# Substitutions in a minibinder against B9 domain-containing protein 2

The target was B9 domain-containing protein 2, isoform X1, from acalyptrate flies; the sequence used may represent a single domain.

Target sequence: MADFHIIGQIIKAVHFAEPHLYCKWSLQSGNAWRLVQGEVKGESHVAAHRLQNCADFVQTLDIHLSAGSVQGWPRLLVEVYAIDVLKQSWPVGYGFLHIPSTPGTHRMDISTWKVAPNGLWQSLRELFGGGGAALSKNDIIYSGVERYKLQTLSSGKVIVELNLIFRKFDEYGVEFK

The site combined a β-sheet face rich in aromatic side chains with neighboring loops and helices. The binder was a 73-residue protein of three helices.

Starting binder: DEELEENRMAIAFFEGIVEKYPNSELAIYVYFILLTLSHFLKRRYGKEDPELGEELEENIRRYKEMLKEALNQ

Structure prediction before any mutation:
């Protein structure tokens, strides 16, 4: 049974247009991974944009997992929400990252994505020749979804810093040097 | 109206993709699309059509669950 510690922060959001943001986060992992201590989900405080076009969350992560297998390796999902003066909120970006498999300090950018709803159906019809008849093969579907990614709006990024500690992963043939 | 119908067609298309390929990494991005579109429609049409708003809210909950399952693979 291996141990994995994630100690770090969801630091800030950058390049979002909305003035008040918060971040929901969750750590997703397979069935062989169990929470030993800490939280696997949370929500930051609302942060306002500063002069540097960023919203500082400073959301601390302090998570201890136990792993029975290297299958279902942890991933961090982030959901960036905007909020208005009426306390209504809506998502302005989704992203995830694969938690690194090397120990030590990692500073990472999570690219977030949203969809421009105008013209979306027209663009899909062009990709598939105006009908669904060409959607019978995996290669065609993967090609269509990849082209779709090129047409989505890239929204801002979420900056994270993770300090990773692994114990007893050598039992699964994983060595850290 | 045209905007609502176009986006409902897009939702149906992407639902078809994740139904056929639920365990691929591409499903994660498709759920991002489904969530974004559903939130957009709920925010834009949900106040004037409460039944549609409730339908979209239930779909958002369902897509979030499916997204979490896709990320747990």
């Amino acid at each position: 049974m291996a141990d994995f510690h994630i100690i770090g922060q969801i630091i800030k959001a950058v390049h979002f247009a909305e003035p008040h943001l918060y971040c929901k986060w969750s750590l997703q992992s397979g069935n062989a991974w169990r929470l030993v201590q800490g939280e696997v989900k949370g929500e930051s405080h609302v942060a306002a944009h500063r002069l540097q076009n960023c919203a500082d969350f400073v959301q601390t992560l302090d998570i201890h997992l136990s792993a029975g297998s290297v299958q279902g390796w942890p991933r961090l999902l982030v959901e960036v929400y905007a909020i208005d003066v009426l306390k209504q909120s809506w998502p302005v970006g989704y992203g995830f990252l694969h938690i690194p498999s090397t120990p030590g300090t990692h500073r990472m950018d999570i690219s977030t994505w949203k969809v421009a709803p105008n013209g979306l159906w027209q663009s899909l019809r062009e990709l598939f020749g105006g009908g669904g008849a060409a959607l019978s093969k995996n290669d065609i579907i993967y090609s269509g979804v990849e082209r779709y990614k090129l047409q989505t709006l890239s929204s801002g990024k979420v900056i994270v810093e993770l300090n990773l500690i692994f114990r007893k992963f050598d039992e699964y043939g994983v060595e850290f040097k | 109206d045209e905007e609502l119908e176009e986006n409902r067609m897009a939702i149906a298309f992407f639902e078809g993709i994740v139904e056929k390929y639920p365990n691929s990494e591409l499903a994660i991005y498709v759920y991002f699309i489904l969530l974004t579109l559903s939130h957009f429609l709920k925010r834009r049409y949900g106040k004037e059509d409460p039944e549609l708003g409730e339908e979209l809210e239930e779909n958002i909950r369902r897509y979030k669950e499916m997204l979490k399952e896709a990320l747990n693979q």

Binder helix 1 lay against target L120, W121 and L124, helix 2 crossed target Y94, F96, V115 and P117, and helix 3 met target Q28, R75 and L77. All structures and binding effects here are a prediction model's presumably reasonable estimates, not measurements. Each design was made from the running best, initially the starting binder, and compared with it.

## 1. T36Q

Binder T36, in helix 2, rested against target V115. Glutamine improved predicted binding and was carried forward. Q36 contacted target Y94 and K114 and hydrogen-bonded to the backbone of W113 and V115. Its longer side chain probably reached polar groups that threonine could not.

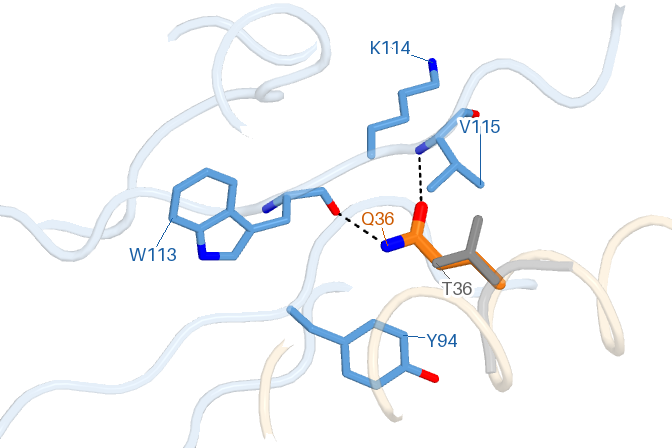
T36Q beside target Y94, W113, K114 and V115, with the old side chain gray, the new one orange and target residues blue. Dashes in these pictures mark polar contacts in a single prediction; some don't hold up in repeat predictions, and the text doesn't count them.

## 2. E3N+A12V+F32I+L37W

In helix 1, E3 grazed target N118 and A12 had no lasting contact. In helix 2, F32 covered target L77, Y94, G95, F96 and W113, while L37 met V115, P117 and L120. The design was a much poorer predicted binder. W37 kept leucine's partners, but I32 retained only target Y94 and W113. Losing the broad ring probably mattered, although F32I was not tested alone.

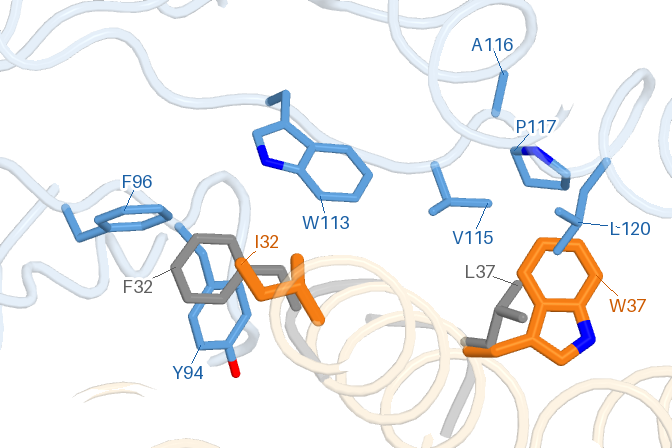
L37W and F32I among target Y94, F96, W113, V115, P117 and L120.

## 3. F40V

F40, in helix 2, lay against target P117. Valine was predicted to be very harmful. The binder could no longer be placed reliably, perhaps because a short, branched side chain could not replace a ring resting on proline.

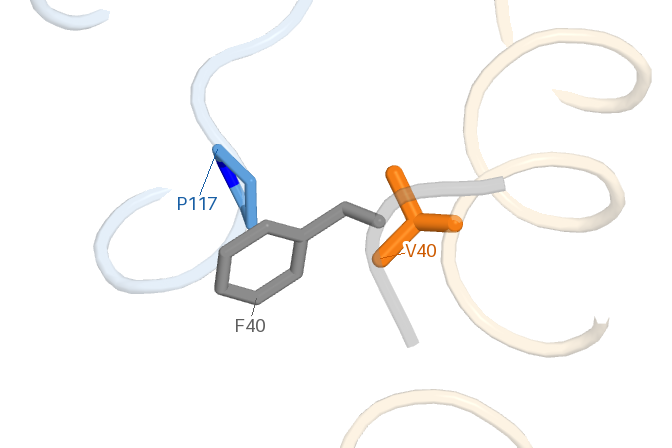
F40V beside target P117.

## 4. L67A

L67, in helix 3, touched target L77. With alanine, predicted binding was greatly reduced. A67 made no lasting contact, and binder K64 lost its hydrogen bond to target Y81, suggesting that leucine's bulk helped seat this helix.

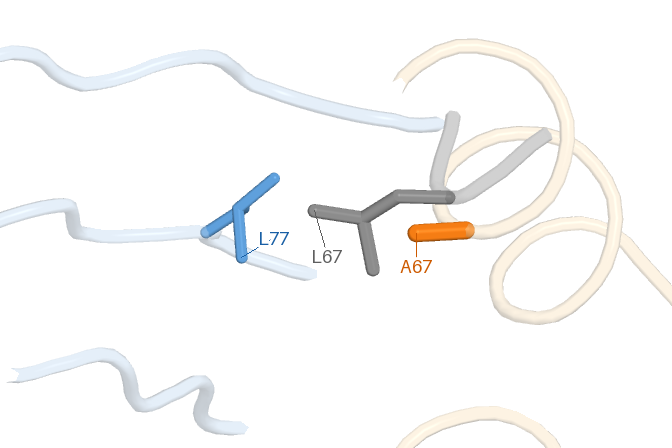
L67A beside target L77.

## 5. I33V

I33, in helix 2, contacted target V115 and L150. Predicted binding was essentially unchanged, and the running best kept isoleucine. V33 still met target V115, so the lost L150 contact appeared dispensable.

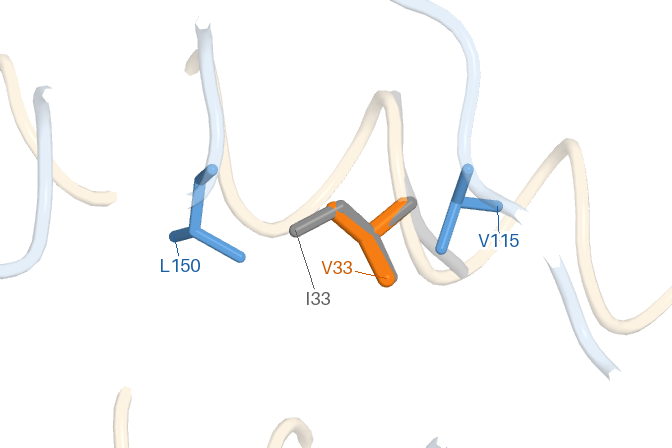
I33V with target V115 and L150.

## 6. E6D+N7D+F40E+R43Q

In helix 1, E6 touched target W121 and N7 grazed P117; in helix 2, F40 and R43 met target P117 and W90, respectively. The combination was computed to be highly unfavorable. No reliable complex emerged. Replacing the ring at position 40 with a charge was one plausible cause, though not isolated.

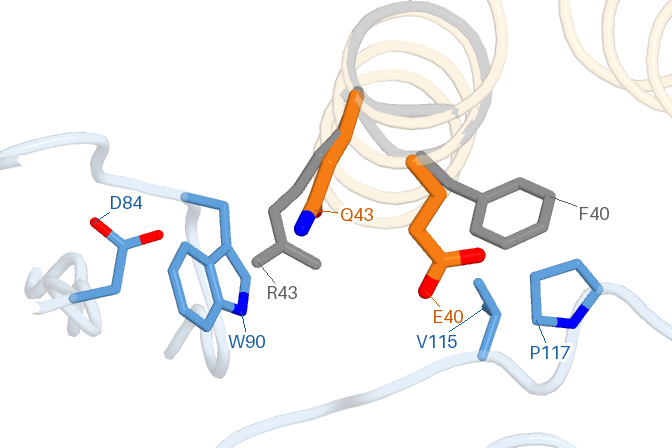
R43Q and F40E, overlaid on the earlier pose, near target D84, W90, V115 and P117.

## 7. F13M+Y29F

F13, in helix 1, contacted target W121, L124, F128 and L135; Y29, in helix 2, met target F96 and W113. This design was expected to be a stronger binder and became the running best. M13 kept the same partners, while F29 contacted target W113, V145, Y148 and K149. Binder F14 gained target Y148, and binder I17 gained F128 and V145. Flexible methionine and a ring without its hydroxyl may together have allowed closer nonpolar packing.

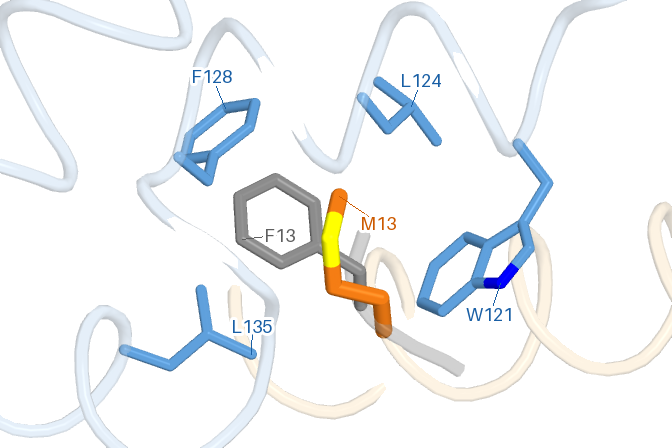
F13M among target W121, L124, F128 and L135.

## 8. M9K+L71M

M9, in helix 1, touched target W121. L71, in helix 3, sat among target Q28, R75, L77 and F96, with its backbone hydrogen-bonded to R75. Predicted binding was sharply reduced. Both new side chains kept their neighbors, but that hydrogen bond disappeared, as did packing against target V145. Methionine may have fitted position 71 less well than branched leucine, though neither substitution was tested alone.

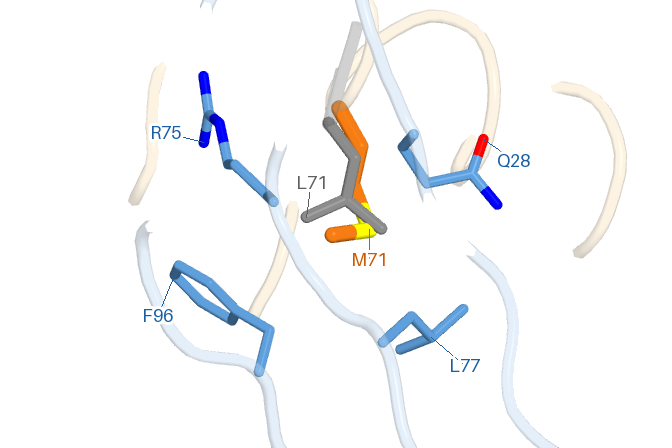
L71M among target Q28, R75, L77 and F96.

## 9. E6D+M9K+S24T+R44K

E6 and M9, in helix 1, both touched target W121; binder S24, in a loop, and R44, in helix 2, had no lasting contacts. The set was predicted to be helpful and was carried forward whole. D6 and K9 still met target W121, T24 grazed Y142, and K44 stayed free. D6 also hydrogen-bonded to the target backbone at L120 and W121, and binder N7 to that of P117. The shorter carboxylate may have capped the start of the target helix, although its individual contribution was unresolved.

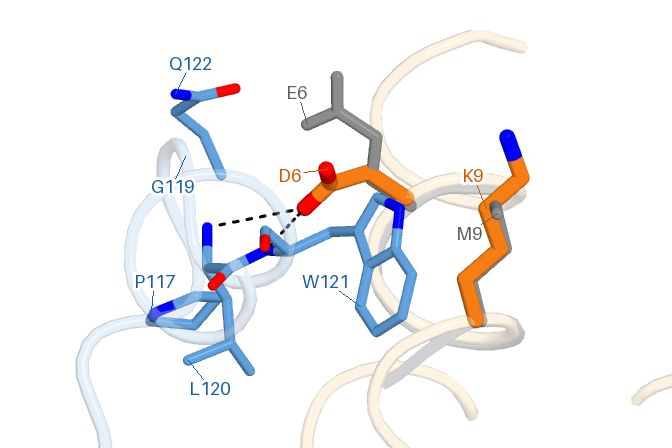
E6D and M9K near target P117, L120 and W121.

## 10. F32Y+K47Q

In helix 2, F32 covered target L77, Y94, G95, F96 and W113, while K47 only brushed Q88. The pair gave a far poorer predicted binder. Its placement was uncertain; burying a hydroxyl in this largely nonpolar patch was a possible cause, but K47Q could not be excluded.

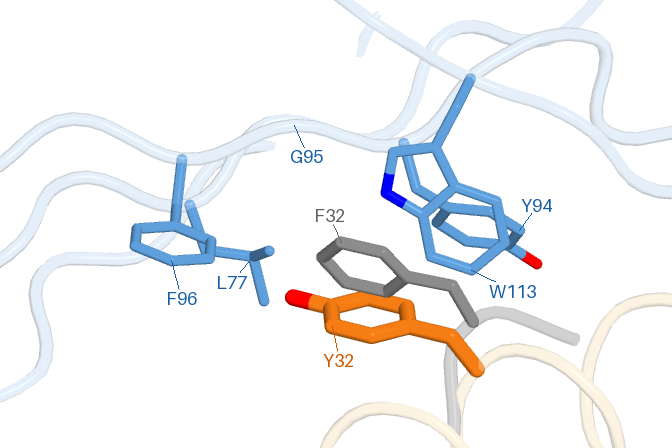
F32Y with target L77, Y94, G95, F96 and W113.

## 11. D6E+H39Q

D6, in helix 1, bonded to the backbone of target L120 and W121; H39, in helix 2, touched target P91. These substitutions were computed to be strongly unfavorable. Q39 kept its partner, while E6 traded the backbone bonds for a salt bridge to target R125, and binder N7 lost its bond too. The salt bridge was probably inadequate compensation, though H39Q may have contributed.

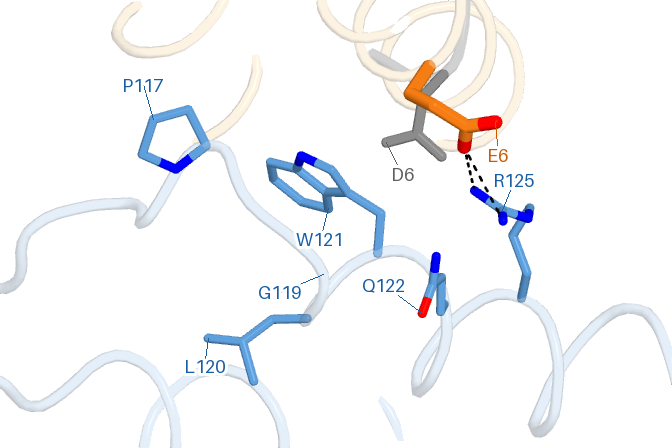
D6E near target P117, L120, W121 and R125.

## 12. F29W

F29, in helix 2, contacted target W113, V145, Y148 and K149. Tryptophan greatly reduced predicted binding. W29 gained target F96 but lost V145 and Y148, and binder F32 lost target W113. The larger ring apparently disturbed the surrounding fit.

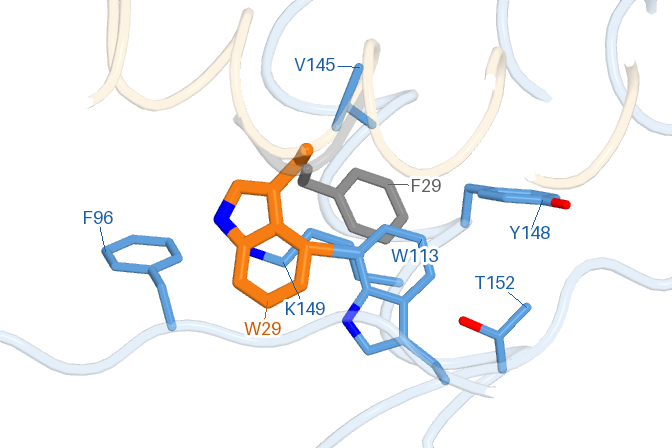
F29W among target F96, W113, V145, Y148 and K149.

## 13. D6F

D6 linked helix 1 to the backbone of target L120 and W121. The phenylalanine design was expected to be a much weaker binder. No dependable pose was found, plausibly because the bulky ring could not accept aspartate's hydrogen bonds.

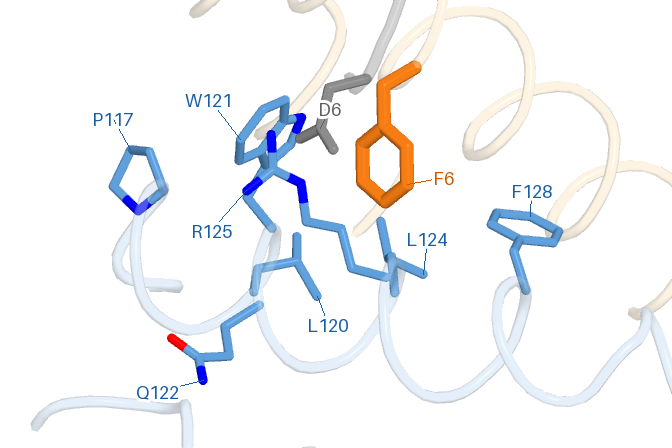
D6F near target L120, W121, L124 and R125.

## 14. F40L

F40 rested on target P117 from helix 2. Leucine was predicted to be very harmful. L40 made no lasting contact, and binder D6 and N7 lost their bonds to the target backbone. Together with F40V, this suggested that the position needed a ring's shape as well as hydrophobicity.

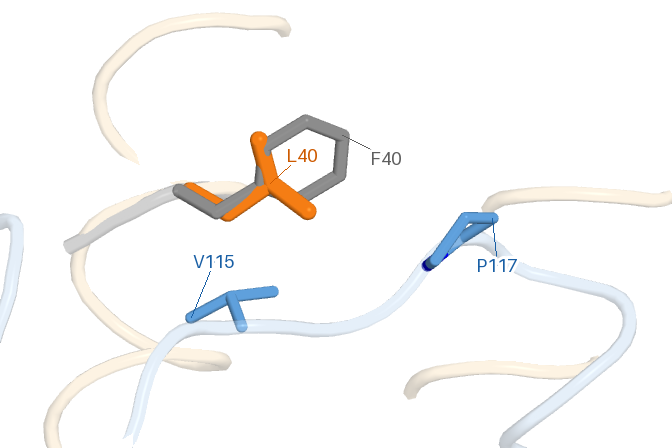
F40L beside target V115 and P117.

## 15. M13L+I33Q+L35G+R43K

M13, in helix 1, touched target W121, L124 and F128. In helix 2, I33 met target V115 and Y148, L35 met Y94, and R43 met W90. Predicted binding was severely reduced. With no reliable pose, the cause remained open, although glycine can destabilize a helix and glutamine added polarity at a nonpolar contact.

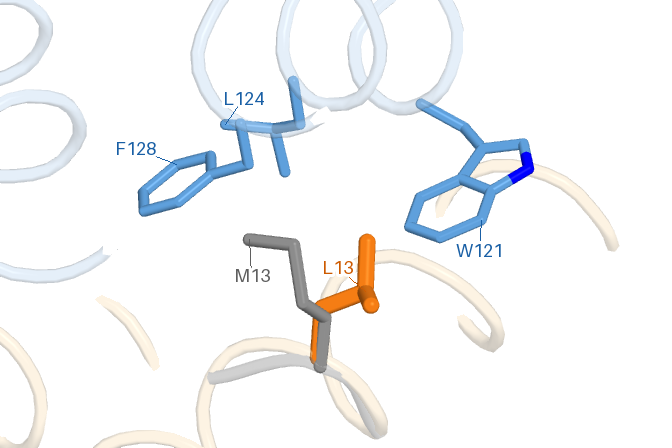
M13L, overlaid on the earlier pose, with target W121, L124 and F128.

## 16. D6E+K20E+I33F+L71N

In helix 1, D6 bonded to target L120 and W121, and K20 to N138. Binder I33 met target V115 and Y148, while binder L71 sat among Q28, R75, L77 and F96. The result was a much poorer predicted binder. It could not be placed with confidence; lengthening the acid at position 6 and making position 71 polar were among several possible causes.

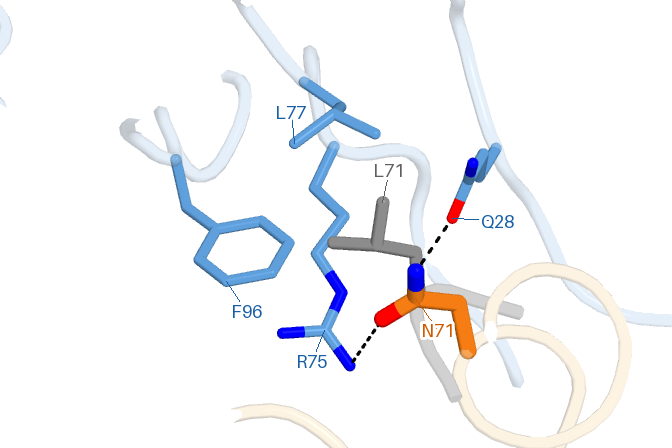
L71N among target Q28, R75, L77 and F96.

## 17. K9L+F14L

In helix 1, K9 touched target W121, and F14 touched L124 and Y148. The pair was computed to be unfavorable. L9 kept its partner, but L14 lost target Y148, and binder D6 and N7 lost their bonds to the target backbone. The substitutions may jointly have shifted helix 1.

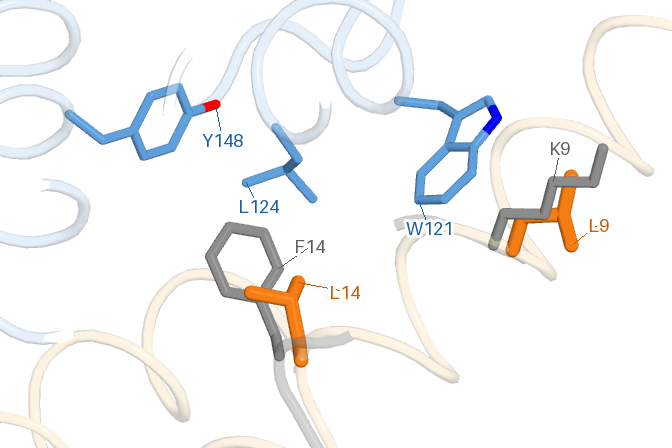
F14L and K9L with target W121, L124 and Y148.

## The final design and the target's preferences

Design 9 was the overall best, carrying E6D+M9K+F13M+S24T+Y29F+T36Q+R44K. It was a far better predicted binder than the start, with a confidently modelled interface.

Final binder: DEELEDNRKAIAMFEGIVEKYPNTELAIFVYFILLQLSHFLKRKYGKEDPELGEELEENIRRYKEMLKEALNQ

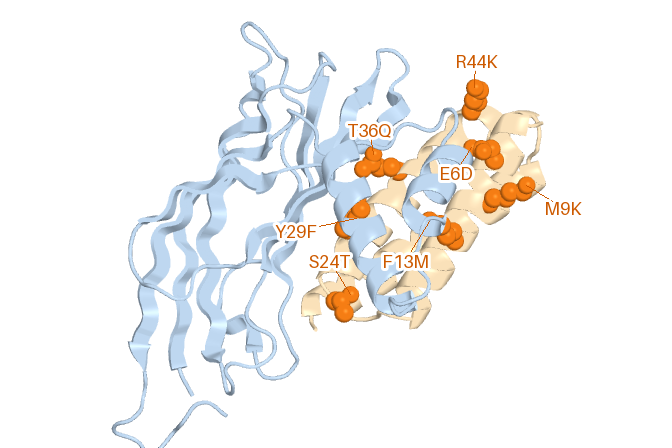
The final complex, with the target pale blue, the binder pale orange and side chains that differ from the start as orange spheres.

The predictions favored closely fitted nonpolar packing: binder F32 on the sheet around target Y94 and F96, F40 on target P117, and L67 and L71 near target L77. They also favored F29 and M13, introduced together, against the target helices. The preferred polar side chains reached the target backbone: glutamine at position 36 bonded to W113 and V115, and aspartate at position 6 to L120 and W121.

Binder position 33 tolerated valine, but the predictions argued against shrinking L67, making F40 aliphatic, enlarging F29 to tryptophan or replacing D6 with a bulky ring. Less certainly, since the substitutions came in groups, they disfavored isoleucine or tyrosine at 32, glutamate at 6, and methionine or asparagine at 71.